Student: The target is Regulator of ribonuclease activity B domain-containing protein, from Gammaproteobacteria: MDFPKTDDGEILREMHQAGINLSATHNIDFFINFGKKKDAEKMQAEVESNGTEGRFALDENETHDGWVLCCTIAMIPRHDDIIEVERAFDKVAATHQGESDGWGMLQPEG

The starting minibinder is: MRIIVLLWPFASRRSREAIRRRMLEALEEARRRGLTAESLFPNYDSVELDPERAVLTVRRRGEVRRYPLRREGGLFIHEGESLIVVVEIVD

Backbone model:
Amino acid sequence: MDFPKTDDGEILREMHQAGINLSATHNIDFFINFGKKKDAEKMQAEVESNGTEGRFALDENETHDGWVLCCTIAMIPRHDDIIEVERAFDKVAATHQGESDGWGMLQPEG
Amino acid sequence: MRIIVLLWPFASRRSREAIRRRMLEALEEARRRGLTAESLFPNYDSVELDPERAVLTVRRRGEVRRYPLRREGGLFIHEGESLIVVVEIVD
């Protein structure tokens, strides 16, 4: 099975090699970094107001000043759909002095 | 020996602290549910920890993957660029 030669494609390859069914719905974590907690909270509020049905967690970076907003979305992790979500979050993050920082998936799901 | 194994494929460089927090929560949940490597990764032929060499060996469909681990507070951890693996011995 061939995967795109991108960072996103490489993660999908790792998931496939670990035996994860890429045609099923999984909880995908998207990460966004902020310097200020209030900016992360503003992004969360905006994403929620846009009707995005996800789970949010906000964590302070213990080793570097800053905040990480994690948005977890249940989706089938297709390469194009991952990119679409990343671009949507990049757009919102940019208006709140944030920067998207990729995505991941925990196995097994907790 | 029974072990719990967690896998986190990811494409993130700076969010590792959030990933670590989520992994610790998942490890506690796996412990509460009594889950093991076989119950978590049913598609493996075998998952074997060598605690003296600090290596996890995973066999699947004739392929062998070895993850070098470091010890941290009772855990064995592999931190790659796109994959974190955490192992805990439960017996």

Tutor: All structures here are predicted, and every effect on binding is computed from them rather than measured.

Student: What does F10→W + R33→L do to the binder?

Tutor: F10 grazes target I11, W103 and G104, and R33 grazes target E109. The calculation disfavors the variant. It has no reliable pose, so contacts cannot explain why.

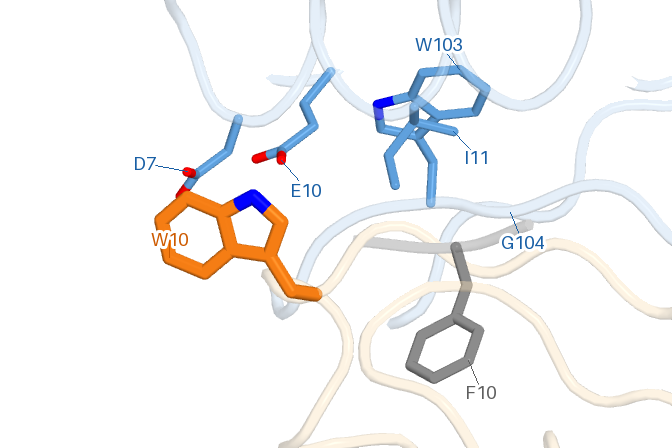
F10→W overlaid on the earlier pose near target I11, W103 and G104, with the old side chain gray, the new orange and target residues blue. In every panel, a dashed line is a polar contact in that particular model; the discussion ignores those that don't recur across predictions.

Student: And R22→M + L83→Q?

Tutor: R22 forms a salt bridge with target D29, while L83 hardly reaches target E14. This pair is disfavored, again with an uncertain pose. Methionine cannot pair with a negative charge, which may contribute.

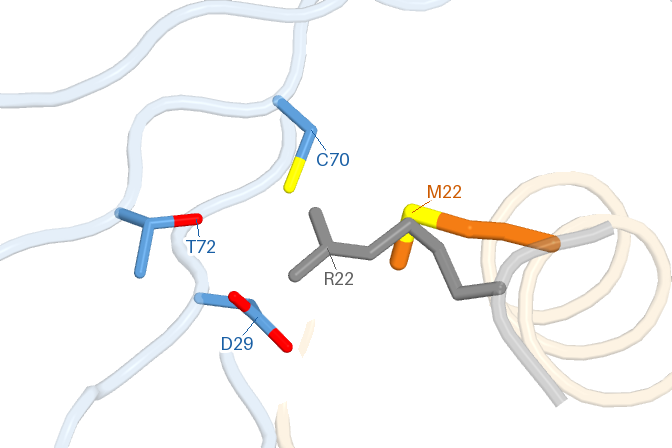
R22→M overlaid on the earlier pose near target D29, C70 and T72.

Student: What about P9→F + S12→G?

Tutor: P9 touches target M15 and makes a backbone hydrogen bond with target M105; S12 hydrogen-bonds to target D101. The calculation strongly favors this variant, which becomes the reference. F9 keeps the backbone bond and spreads across target E14, M15, A18 and I20, while G12 gives up serine's bonds. Filling that largely nonpolar patch probably drives the gain, though neither mutation is isolated.

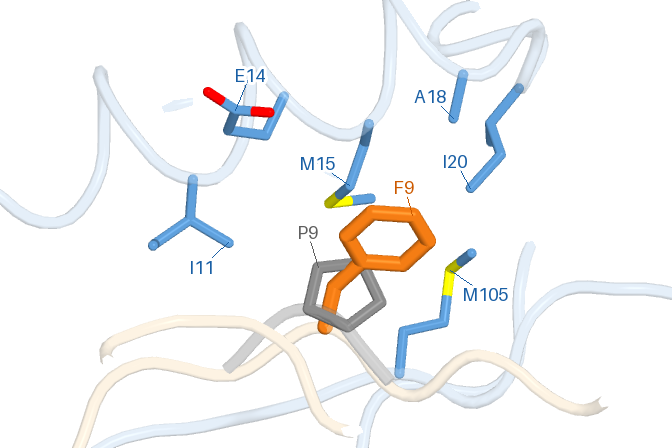
P9→F beside target E14, M15, A18, I20 and M105.

Student: R14→N + F41→A?

Tutor: R14 pairs with target E99, and F41 rests on target Q107. The variant is disfavored. N14 retains a backbone bond to target D101 but no salt bridge, and A41 loses steady contact. Either loss could matter.

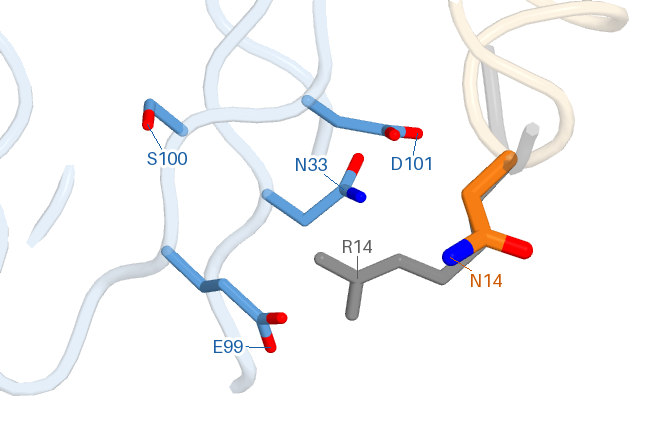
R14→N near target E99 and D101.

Student: How does F9→L + R33→Y fare?

Tutor: F9 covers the patch around target M15, and R33 now forms a salt bridge with target E109. The calculation prefers the reference. L9 reaches target E14 and M15 but misses A18 and I20, and Y33 has no stable partner. Leucine seems too small here, although the lost charge may also count.

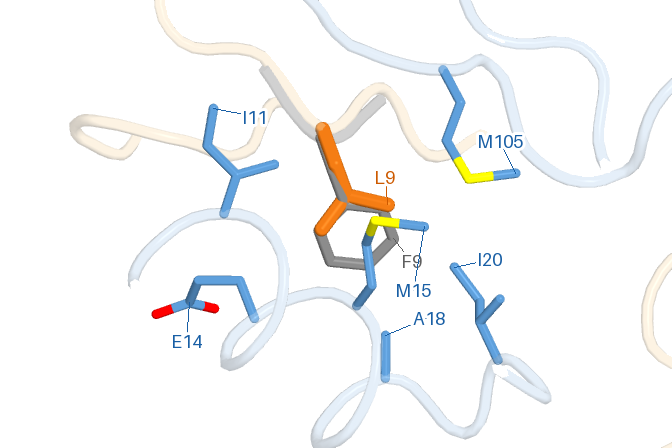
F9→L beside target E14, M15, A18 and I20.

Student: And E17→K + L40→F?

Tutor: E17 hydrogen-bonds to the target's E62–T63 loop, and L40 lies against target E109. Together they are disfavored. F40 keeps that contact and adds a backbone bond to target Q107, but K17 only brushes E62. The lost loop bonds are the likelier cause, even though lysine's charge looks suited to E62.

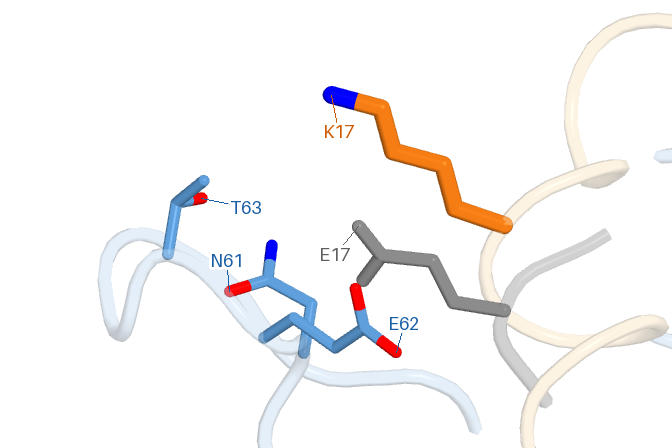
E17→K near target N61, E62 and T63.

Student: What happens with F9→A + E17→P?

Tutor: F9 spans the target's M15 patch, and E17 holds its T63 loop. This variant is also disfavored by the calculation. A9 keeps only M15 and the backbone bond, while P17 skims target N61 and T63. Both sites lose contacts, and proline may strain the binder's helix.

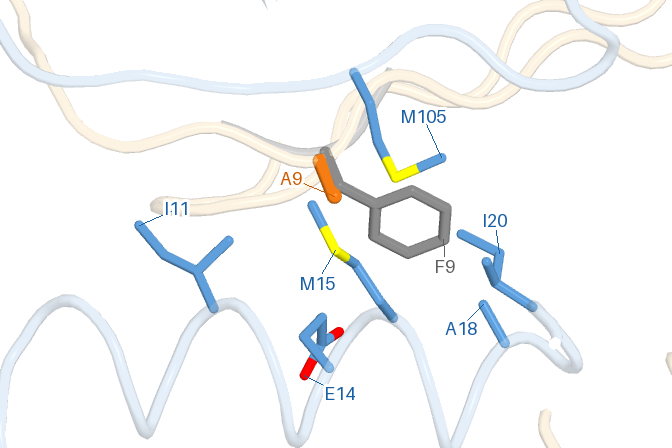
F9→A beside target M15, A18, I20 and M105.

Student: L7→Q + G12→A?

Tutor: L7 lies against target Q107, backbone bonded to backbone; G12 scarcely touches target D101 and G102. The calculation favors the pair, and both mutations enter the reference. Q7 adds a hydrogen bond to Q107, and A12 packs against D101. An amide plausibly suits its polar neighbor, while alanine may steady the strand.

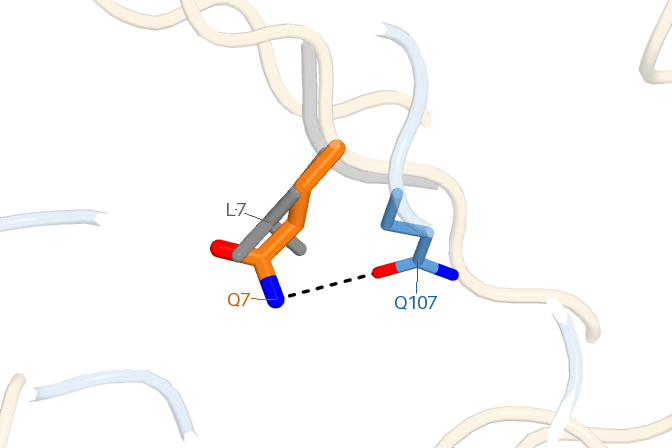
L7→Q beside target Q107.

Student: What about R22→L + L35→A?

Tutor: Besides its bridge to target D29, R22 touches target C70 and hydrogen-bonds to T72. L35 grazes target E109. The variant comes out disfavored. L22 keeps only C70, and A35 loses contact, suggesting that nonpolar packing cannot replace arginine's polar bonds.

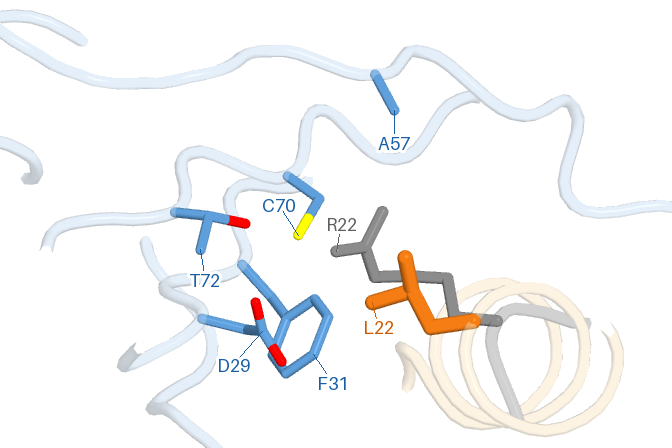
R22→L near target D29, C70 and T72.

Student: And F10→I + R60→N?

Tutor: F10 lightly touches target I11, W103 and G104. R60 bonds to the backbone of target Q17 and rests on its A18. The calculation disfavors these mutations. I10 sits much as F10 does, and N60 bonds to the target's A18 backbone instead. R22 loses its polar bonds, so the cost may be indirect.

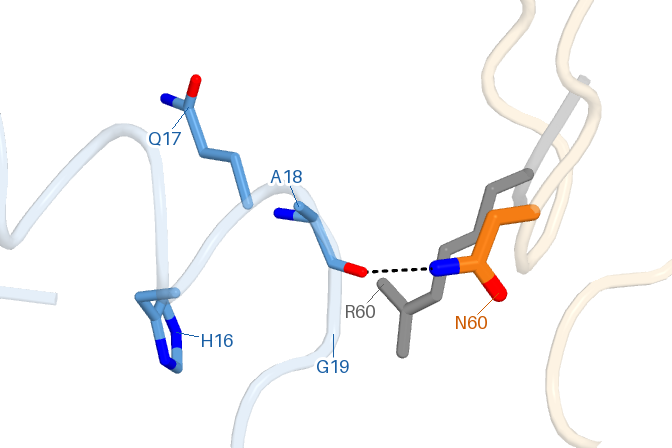
R60→N near target Q17, A18 and G19.

Student: V5→P + A11→S?

Tutor: V5 has no steady target contact; A11 packs against target W103 and shares a backbone bond with it. The calculation is essentially indifferent, so the reference stays. S11 trades packing for extra hydrogen bonds to W103, and P5 brushes target P108. Gains and losses may cancel.

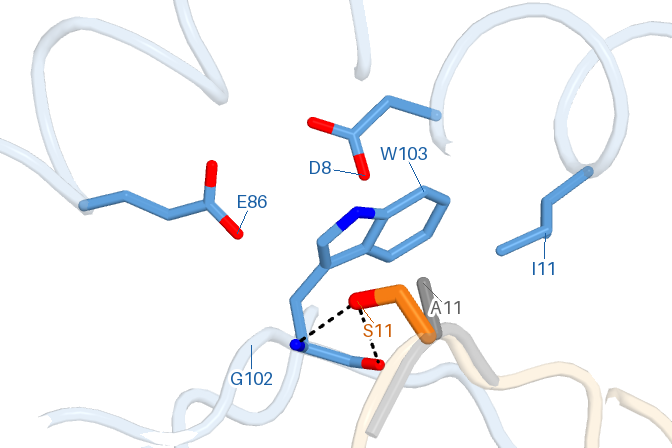
A11→S beside target G102 and W103.

Student: How about W8→M + F9→Y?

Tutor: W8 lies across target D29, G104, M105 and L106, and F9 covers target M15, A18 and I20. This combination is disfavored. Y9 moves into W8's site and hydrogen-bonds to D29, M8 takes over Q7's backbone bond, and F10 moves onto target E14 and M15. The strand apparently slips by one residue, sacrificing A11's backbone bond to target W103.

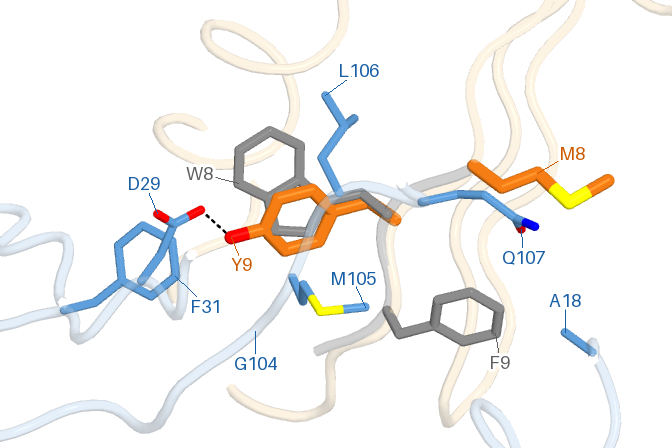
W8→M + F9→Y near target D29, F31, M105, L106 and Q107.

Student: R22→Y + R33→N?

Tutor: These arginines pair with target D29 and E109, respectively. The calculation disfavors replacing them. Neither new residue holds a steady contact, so the two missing salt bridges are a likely reason.

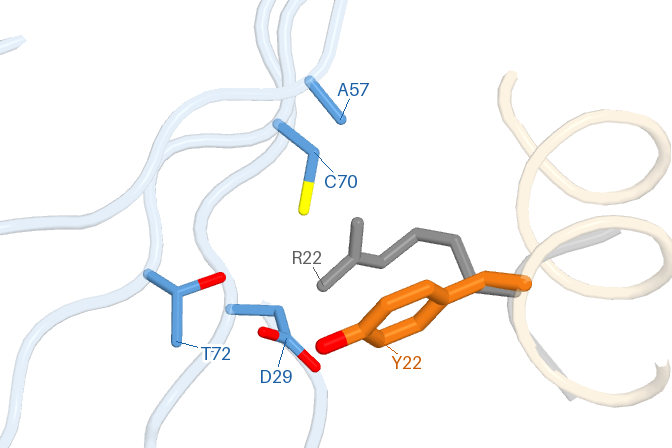
R22→Y near target D29, C70 and T72.

Student: What does F10→Y + A18→K do?

Tutor: F10 skims the target around W103, and binder A18 packs against target V68. The variant is strongly disfavored. Y10 makes the same faint contacts, while K18 touches target F31 and V68 and forms a salt bridge with D59. However, R22 loses target C70 and T72. Lysine may crowd a spot sized for alanine, though tyrosine could share the blame.

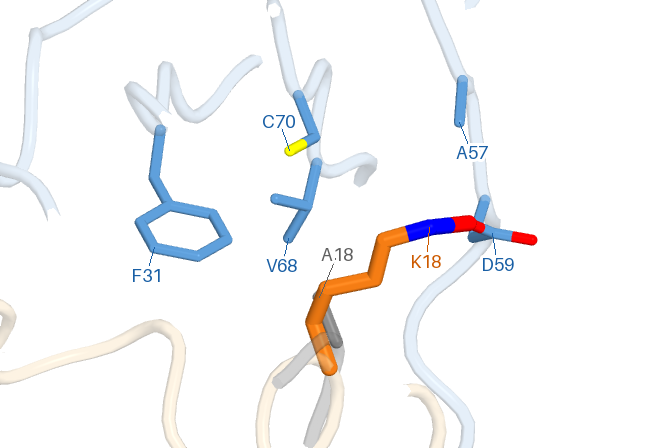
A18→K among target F31, D59, V68 and C70.

Student: And L6→M + F10→A?

Tutor: L6 only grazes target L106, and F10 remains at the interface's margin. The pair is disfavored by the calculation. Both replacements keep the same light contacts, which leaves the result unexplained; F10 might support the binder's own fold.

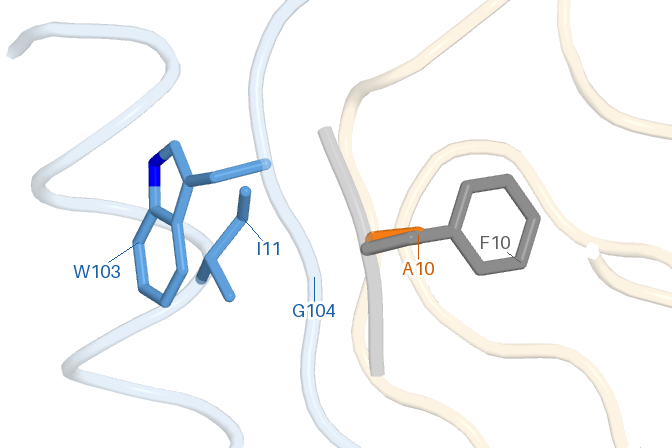
F10→A near target I11, W103 and G104.

Student: Q7→L + R22→G?

Tutor: Q7 bonds to target Q107, and R22 engages target D29, C70 and T72. The reference is favored over this variant. L7 retains only the backbone bond, and G22 has no steady contact. Both lose polar interactions, and glycine may also loosen the helix.

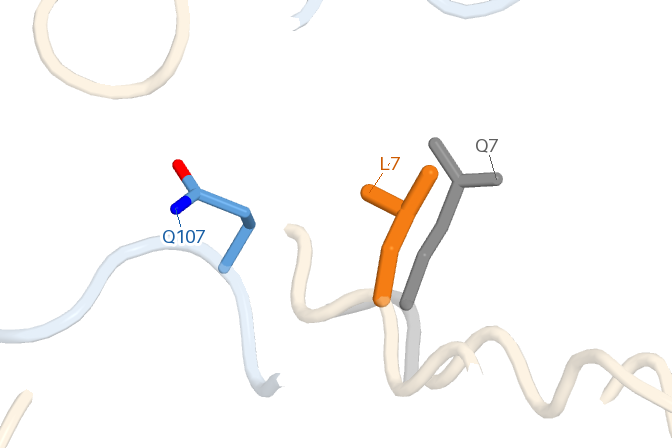
Q7→L beside target Q107.

Student: What about F9→A + F10→H?

Tutor: F9 packs against target M15, A18 and I20, while F10 brushes target I11, W103 and G104. The calculation disfavors this heavily. A9 leaves A18 and I20 uncovered, and H10 contacts what F10 does. Emptying the patch probably hurts, but the other F9→A variant falls less far, so histidine may add to the penalty.

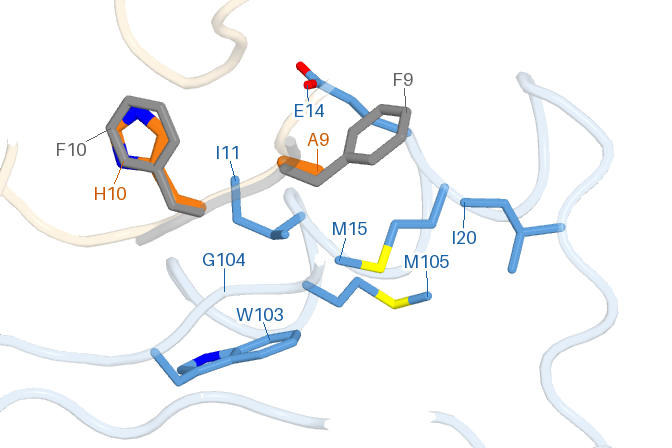
F9→A + F10→H near target I11, M15, I20 and W103.

Student: And W8→Y + L40→F?

Tutor: W8 rests on target D29 and G104 through L106, and L40 on target E109. The variant is favored by the calculation and becomes the reference. Y8 keeps those contacts, touches target F31 and hydrogen-bonds to D29; F40 covers target P108 as well as E109. Tyrosine seems to suit a site mixing nonpolar surface with an acid. Neither mutation can take sole credit, since L40→F otherwise appears only in a disfavored pair.

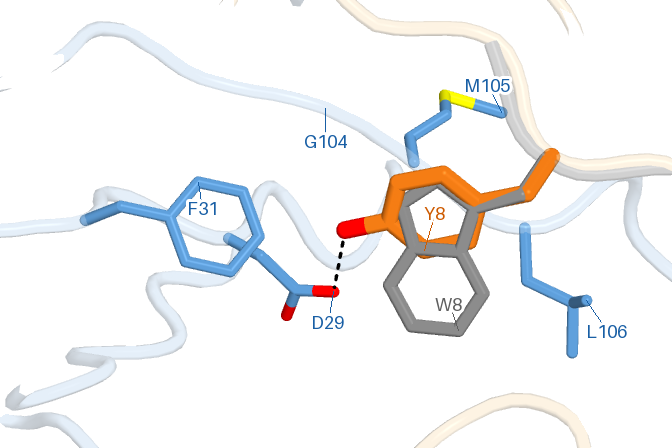
W8→Y among target D29, F31, G104, M105 and L106.

Student: Which design is best overall?

Tutor: This one, carrying L7→Q + W8→Y + P9→F + S12→A + L40→F. The calculation strongly favors it over the start and predicts its interface confidently: MRIIVLQYFFAARRSREAIRRRMLEALEEARRRGLTAESFFPNYDSVELDPERAVLTVRRRGEVRRYPLRREGGLFIHEGESLIVVVEIVD

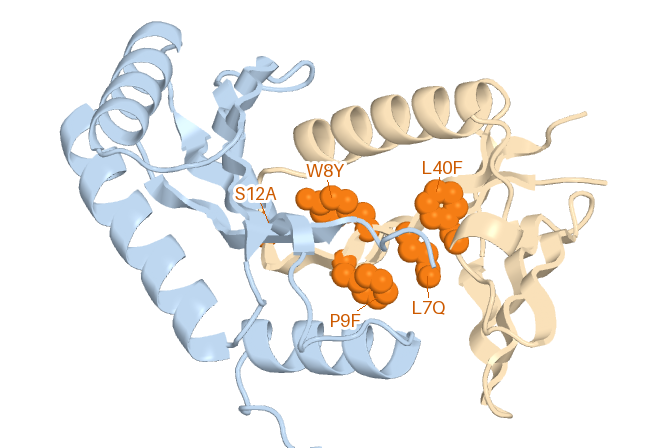
The final complex, with the target pale blue, the binder pale orange and side chains that differ from the start as orange spheres.

Student: So what does this target want from a binder?

Tutor: The predictions favor a strand whose positions 7, 9 and 11 pair with the backbone of target Q107, M105 and W103. Along it, they favor glutamine at 7, tyrosine at 8 reaching target D29, phenylalanine at 9 covering the target's M15 patch, and small residues at 11 and 12.

Around that strand, they favor arginines at 14, 22 and 33 facing target E99, D29 and E109, glutamate at 17 for the target's T63 loop, alanine at 18, and possibly phenylalanine at 40.

Because mutations come in pairs, single-position lessons remain inferences. Still, the predictions argue against shrinking F9, removing those arginines, putting lysine at 18, shifting the strand's pairing, or replacing F10 just because it makes little contact.